Side-chain changes in a minibinder against a TerD domain

The binder covered a patch of a TerD domain-containing protein built from loops, strands and short stretches of helix, where exposed tyrosines lay among small hydrophobic side chains, acidic residues and an arginine. All structures here were computed, and each effect on binding comes from a calculation rather than an experiment.

The target sequence: MSVNLVKGQKISLSKEVNGLEKVVVGLGWDAAKKGLFGRTHDIDCDASAIVLSNEDKYMDVIYYGSRRSSDGCILHHGDNLTGDGDGDDEQITVDLKNMPENVGKIVFVVNIYACNARKQDFGMIKNAFIRIVDQSSKNEICRYNLSDNYAGKTAMIFGELYKKNNEWKFNAIGTGTTDKSISELTENYR

The starting 66-residue minibinder: QPHRYPNSADYPRFQRLVLAVDRGESDGVQEELDAMIEEFAADPLFAADLRKLRRLHQEAMREAAQ

Predicted starting complex, target first:
């Protein structure tokens, strides 16, 4: 049975699933009908994974333009979701078992593409969530539904996988920011 | 290095191209996108945003031709 997380809650994935090797991080959202005011585009949200060292230093970013980490442990599947019925807009696979020892944290973020030009923000988004799925069993381990008011925010930090005492844990974050691109988001961790 | 990193003065160029693509404009759009991708190749994250806009432009042009 999946654990429903609240903002700021942490969970040990290693204690929830014995022998956990790989997870699928599913991210999803629904667009509100705000694009009718002279803009013709639906809101284009992009999910990314920012990789940090054990000292919280920027190492890498996995996103639509570079979908595989150099070590092969993180794979972005793009926005090409197929018929699973769970409503994920994007999925990122993480190989926890083979993760290099110098990786301490993986931060999952979402930004609105071209948000400034299109005058879009997360006030136009509803039902945002992040969920962690055991890849081998396909069972959902935990889920965090982001319920705060994100009007005026152009990016969101959904949550993070982090290593503590040789255990992989998940932290439900749910913080909105004013970053306008993945480049701006990664600068916060440099 | 291919050319240079973007600064705050370069974002209005990107914003103008987003609006041009969103309006379905074609004159010079592909050429400007190609030039900017080369100009900013030293910043792979900004270059990727430009490549995404180029894909969107090409999709819009294909739809307009139908």
């Amino acid at each position: 049975m999946s654990v429903n997380l609240v903002k700021g809650q942490k969970i040990s994935l290693s204690k929830e699933v014995n022998g956990l090797e790989k997870v699928v991080v599913g991210l999803g959202w629904d667009a509100a009908k705000k694009g009718l005011f002279g803009r013709t585009h639906d809101i284009d949200c992009d999910a990314s994974a920012i990789v940090l060292s054990n000292e919280d230093k920027y190492m890498d970013v996995i996103y639509y333009g570079s979908r595989r980490s150099s070590d092969g442990c993180i794979l972005h599947h793009g926005d090409n979701l197929t018929g699973d019925g769970d409503g994920d807009d994007e999925q990122i696979t993480v190989d926890l078992k083979n993760m290099p020892e110098n990786v301490g944290k993986i931060v999952f973020v979402v930004n609105i593409y071209a948000c400034n030009a299109r005058k879009q923000d997360f006030g136009m988004i509803k039902n945002a969530f992040i969920r962690i799925v055991d890849q081998s069993s396909k069972n959902e381990i935990c889920r965090y539904n982001l319920s705060d008011n994100y009007a005026g925010k152009t990016a969101m930090i959904f949550g993070e996988l982090y290593k503590k005492n040789n255990e992989w844990k998940f932290n439900a974050i749910g913080t909105g920011t004013t970053d306008k691109s993945i480049s701006e988001l990664t600068e916060n961790y440099r | 290095q291919p050319h240079r990193y973007p600064n705050s003065a370069d974002y209005p160029r990107f914003q103008r191209l987003v609006l041009a693509v969103d309006r379905g404009e074609s004159d010079g759009v592909q050429e400007e996108l190609d030039a900017m991708i080369e100009e900013f190749a030293a910043d792979p994250l900004f270059a990727a945003d430009l490549r995404k806009l180029r894909r969107l432009h090409q999709e819009a042009m294909r739809e307009a031709a139908q």

The binder presented two helices to this surface. From helix 1, Phe14, Gln15, Val18 and Asp22 faced the target's Tyr113, Ala114, Ala117, Arg118 and His41. From helix 3, Leu45, Ala48, Asp49, Lys52 and Leu53 ran from a patch around the target's Val61 and Ile182, past its Tyr63 and Tyr64, to its Tyr113, Asp44 and Asp46. Each design was made from the current lead, initially this starting sequence, and compared with it.

1. The first design changed aspartate 22 to glutamate and glutamine 58 to alanine, and the predicted effect on binding was strongly negative. Asp22 had hydrogen-bonded to the target's His41 and formed a salt bridge with its Arg118, while Gln58 in helix 3 had no lasting contact. The variant could not be placed reliably on the target. Glutamate keeps the charge but carries it one carbon farther out, which may have spoiled the fit, although the two changes were not separated.

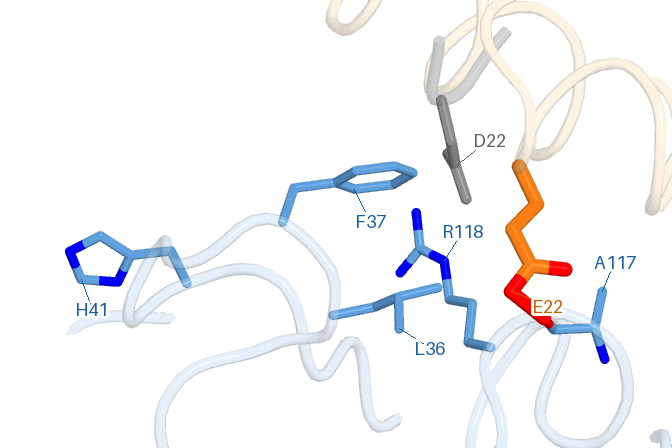
Aspartate 22 to glutamate near target His41, Ala117 and Arg118, with the old side chain gray, the new one orange and target residues blue. These views use one predicted model apiece and draw its polar contacts as dashes; the text goes by what most predictions agree on, which may be fewer bonds.

2. For leucine 45 to phenylalanine with alanine 48 to serine, the computed result was a large gain. Leu45 had rested against the target's Val61, Tyr63, Ile182, Ser183 and Thr186, and Phe45 kept all but Thr186, offering a broad aromatic face to this partly hydrophobic patch. Ser48 touched target Tyr63 as the alanine had, and added a hydrogen bond to it. Either the ring or the hydroxyl could have been responsible, and both were carried forward in the new lead.

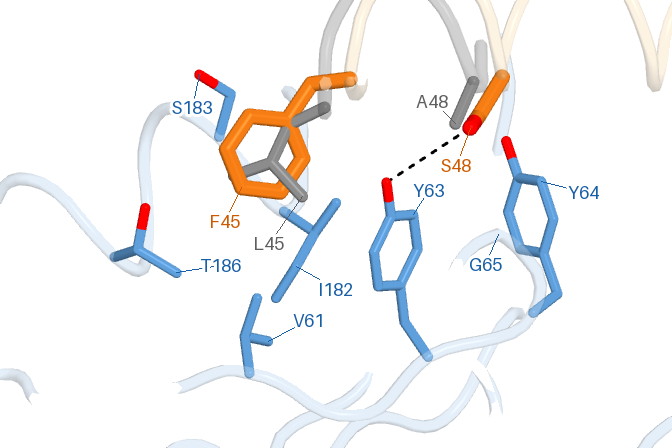
Leucine 45 to phenylalanine and alanine 48 to serine, with target Val61, Tyr63, Ile182, Ser183 and Thr186.

3. Changing aspartate 49 to glutamate left predicted binding much weaker than in the current lead. Asp49, in helix 3, had hydrogen-bonded to the target's Tyr64 and lain against its Tyr113, with which it also made a backbone hydrogen bond. No dependable arrangement emerged for the variant. The shorter acid presumably suited the distance to Tyr64, and in this sequence nothing made up for disturbing it.

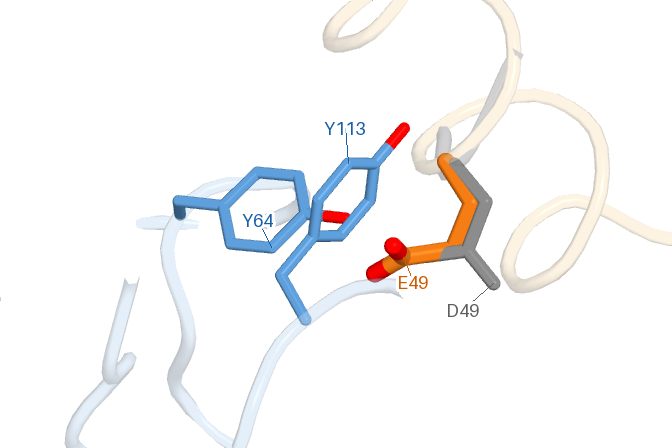
Aspartate 49 to glutamate, laid onto the earlier design's pose, with target Tyr64 and Tyr113.

4. With glutamine 15 to asparagine and valine 21 to proline, modelled affinity held about steady. Asn15 lay against the target's Ala117 just as the longer amide had. Val21 had only grazed target Arg39, and Pro21 made no persistent contact. The salt bridge from binder Asp22 to target Arg118 also disappeared, perhaps because proline disturbed that end of helix 1, yet at little apparent cost. Neither change was kept.

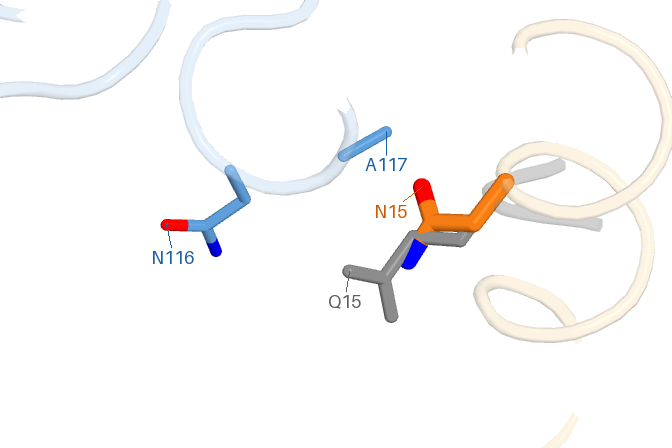
Glutamine 15 to asparagine beside target Asn116 and Ala117.

5. Against the current lead, valine 18 to leucine lost heavily on predicted affinity. Val18 had nestled among the target's Ala114, Ala117 and Arg118, and with leucine the binder had no well-defined position. Since both side chains are hydrophobic, the likely problem was shape. Alanines let a partner helix come very close, which may have left no room for leucine's longer reach.

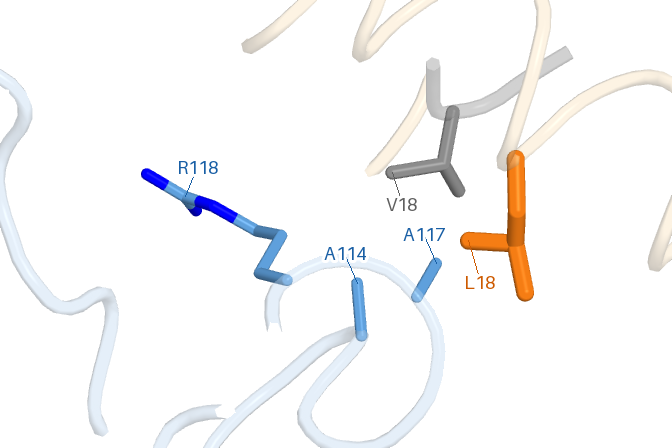
Valine 18 to leucine among target Ala114, Ala117 and Arg118.

6. Glutamine 15 to aspartate, together with phenylalanine 45 to leucine, was predicted to weaken binding greatly. The lead's contacts from Gln15 to target Ala117, and from Phe45 to the patch around target Val61 and Ile182, gave way to an uncertain complex. Leucine had occupied that patch in the starting design, so its return might explain a loss but less readily such a collapse. A short, charged side chain beside Ala117 may have contributed.

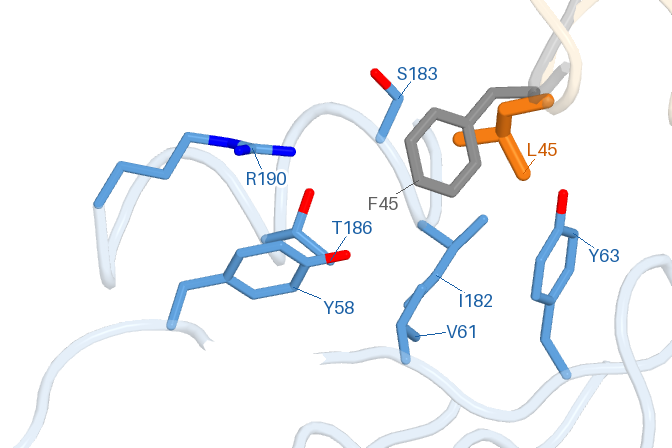
Phenylalanine 45 to leucine, laid onto the earlier design's pose, with target Val61, Tyr63, Ile182 and Ser183.

7. The computed effect of leucine 19 to tyrosine was sharply negative. Leu19, in helix 1, had merely brushed the target's Ala117, yet the tyrosine variant could not be docked with any certainty. So slight a contact does not explain the result. The leucine may have mattered to the binder's own structure.

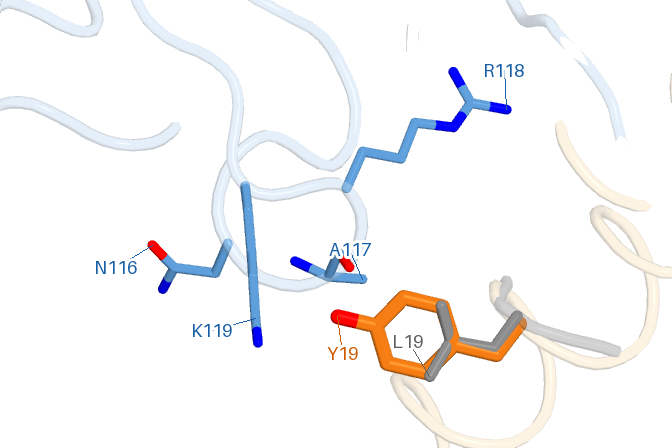
Leucine 19 to tyrosine, laid onto the earlier design's pose, near target Asn116, Ala117, Arg118 and Lys119.

8. For valine 21 to tyrosine with phenylalanine 45 to alanine, the prediction was a large loss. Val21 had been at the fringe, by target Arg39, whereas Phe45 had covered target Val61, Tyr63, Ile182 and Ser183. The variant settled into no trustworthy arrangement. A methyl group could hardly cover what the ring had, making position 45 the likelier cause, though the added bulk at 21 could not be excluded.

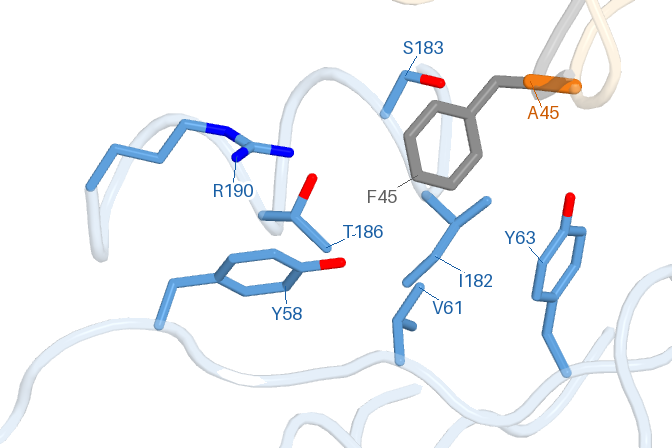
Phenylalanine 45 to alanine, facing target Val61, Tyr63, Ile182 and Ser183.

9. Changing alanine 60 to lysine improved predicted binding relative to the current lead. Neither residue, at this position late in helix 3, held a steady contact with the target, so the contacts offered no explanation. An effect on the binder's own helix or overall charge was conceivable. Lys60 was carried forward.

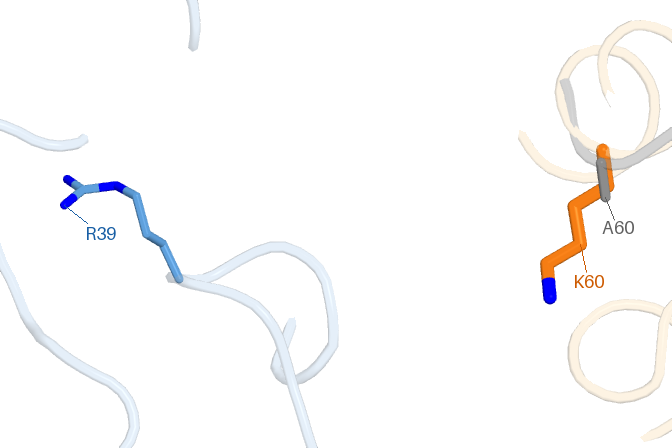
Alanine 60 to lysine, shown with target Arg39.

10. With leucine 19 to glutamate and aspartate 49 to glutamate, modelled affinity declined steeply. The binder's placement became unreliable, leaving no clear counterpart to Leu19's light touch on target Ala117 or Asp49's bonds to target Tyr64 and Tyr113. Glu49 alone had produced a similar result in the previous lead, so little could be learned about the charge at 19.

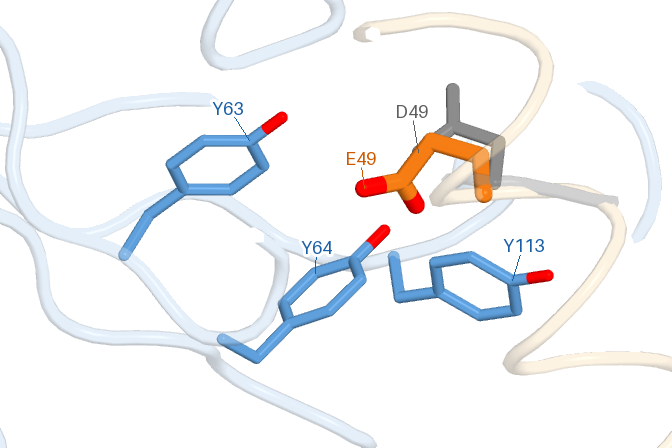
Aspartate 49 to glutamate, laid onto the earlier design's pose, with target Tyr63, Tyr64 and Tyr113.

11. The design combining glutamine 15 to valine and valine 18 to alanine fell far behind the current lead on predicted affinity. Both original residues had leaned on the target's Ala117, and Val18 also on its Ala114 and Arg118. No convincing complex was obtained. Alanine may have underfilled the space that leucine had seemed to crowd, but the branched valine at 15 could also have been at fault.

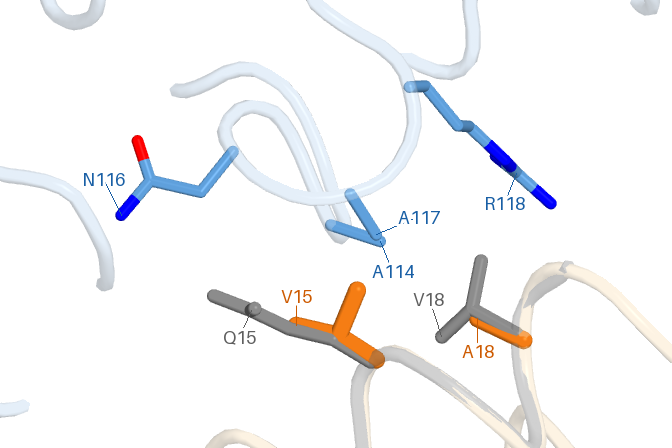
Valine 18 to alanine and glutamine 15 to valine, laid onto the earlier design's pose, with target Ala114, Asn116, Ala117 and Arg118.

12. Aspartate 49 to glutamate, made alone in the lead carrying Lys60, was predicted to weaken binding severely. Where Asp49 had engaged the target's Tyr64 and Tyr113, there was again no secure arrangement to inspect. Whatever Lys60 contributed, it apparently did not offset the longer acid.

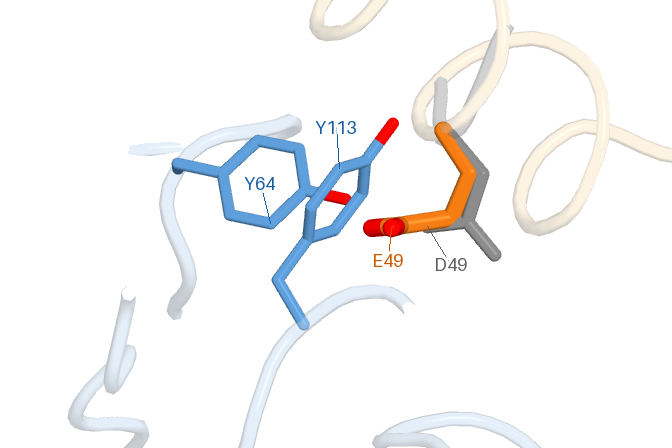
Aspartate 49 to glutamate in the Lys60 background, laid onto the earlier design's pose, with target Tyr64 and Tyr113.

13. The computed effect of tyrosine 5 to lysine with glutamate 63 to arginine was essentially neutral. These binder positions, in a loop and near the end of helix 3, had no sustained contact with the target before or after. Binder Phe14 regained its contact with target Tyr113, seen in the starting design, without a clear benefit. Added positive charge was evidently not enough in itself, and the lead stayed as it was.

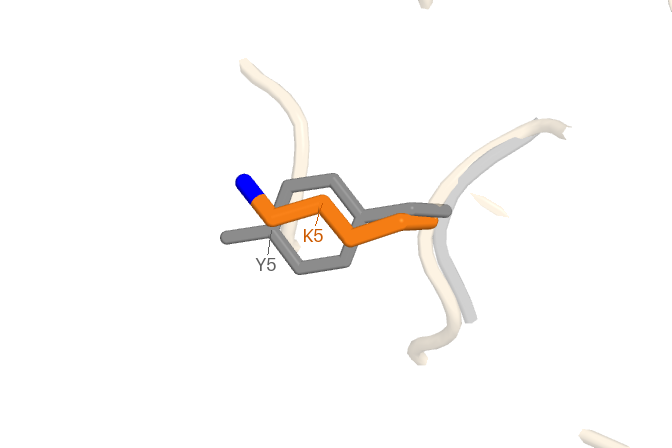
Tyrosine 5 to lysine, with no target residue close enough to be drawn.

14. For glutamine 15 to glutamate with aspartate 49 to glutamate, the prediction was a gain. Glu15 stayed against the target's Ala117 and added a hydrogen bond to its Asn116. Glu49 lost the hydrogen bond to target Tyr64 but kept the packing and backbone hydrogen bond with Tyr113. Since this design differed from design 12 only at position 15, Glu15 accounted for the turnaround, plausibly by anchoring helix 1 with a carboxylate that reached farther than aspartate's. Whether Glu49 helped or was merely tolerated remained open, because Glu15 was never tried without it. Both went into the new lead.

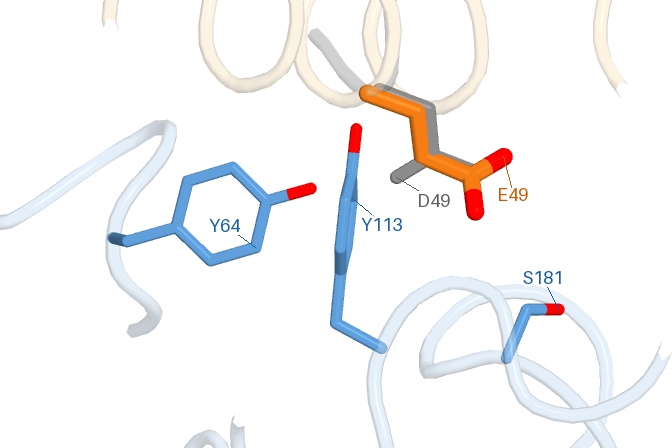
Aspartate 49 to glutamate, with target Tyr64, Tyr113 and Ser181.

15. Changing phenylalanine 14 to tryptophan and lysine 52 to serine left predicted binding far weaker than in the current lead. Trp14 still met the target's Tyr113. Lys52, however, had formed salt bridges with target Asp44 and Asp46 while lying along Tyr64 and Tyr113, and Ser52 retained only the Tyr113 contact. The binder shifted, and its Ser48 no longer rested against target Tyr63. Losing the long, positive side chain was the more obvious explanation, though the larger ring may also have displaced the binder.

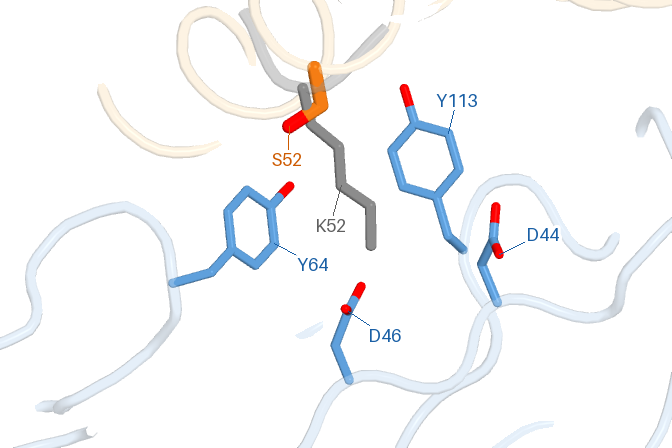
Lysine 52 to serine, with target Asp44, Asp46, Tyr64 and Tyr113.

16. With phenylalanine 14 to glutamine, modelled affinity dropped markedly. Phe14 had set its ring against the target's Tyr113, and the glutamine variant had no reliable position on the target. A flexible, polar amide was probably a poor substitute for that hydrophobic contact.

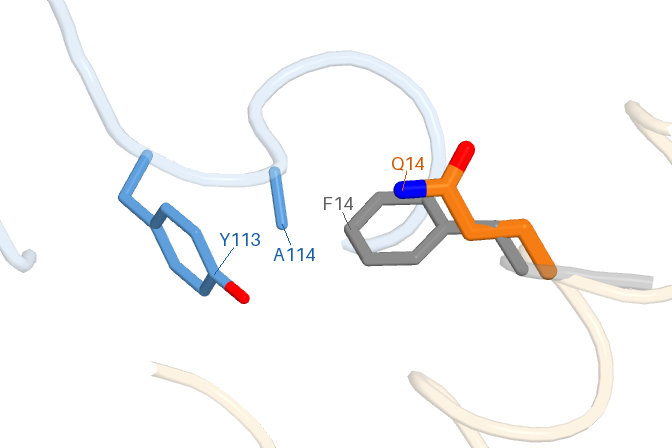
Phenylalanine 14 to glutamine, laid onto the earlier design's pose, with target Tyr113 and Ala114.

The best overall was design 14, which carried Glu15, Phe45, Ser48, Glu49 and Lys60. Its interface was modelled with confidence, and it was predicted to bind far better than the starting design.

Its sequence: QPHRYPNSADYPRFERLVLAVDRGESDGVQEELDAMIEEFAADPFFASELRKLRRLHQEKMREAAQ

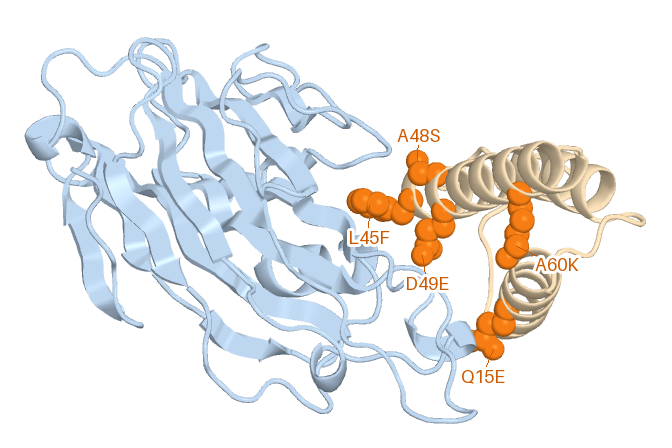
The whole final complex, with the target pale blue, the binder pale orange and the side chains that differ from the start as orange spheres.

For this target, the predictions favored a binder that surrounded the target's Tyr113 with Phe14, an acid at 49, Lys52 and Leu53, the last never varied. In helix 1 they favored phenylalanine at 14, glutamate at 15 to reach target Asn116, and the compact valine at 18 against target Ala114 and Ala117. Aspartate stayed at 22 beside target His41 and Arg118, though its salt bridge appeared dispensable in one design. In helix 3 they favored the pairing of a large hydrophobic ring at 45, over target Val61 and Ile182, with a small hydroxyl at 48 for target Tyr63, and a long positive side chain at 52 for target Asp44 and Asp46. Lysine at 60 helped without an evident contact.

The predictions argued against leucine at 18, glutamine at 14, tyrosine at 19, and glutamate at 49 unless Glu15 accompanied it. Less certainly, since these came in paired changes, they argued against shrinking 18, 45 or 52 and lengthening 22. Even a one-carbon extension could carry a large predicted cost on this surface, and that cost could depend on a residue in the other helix.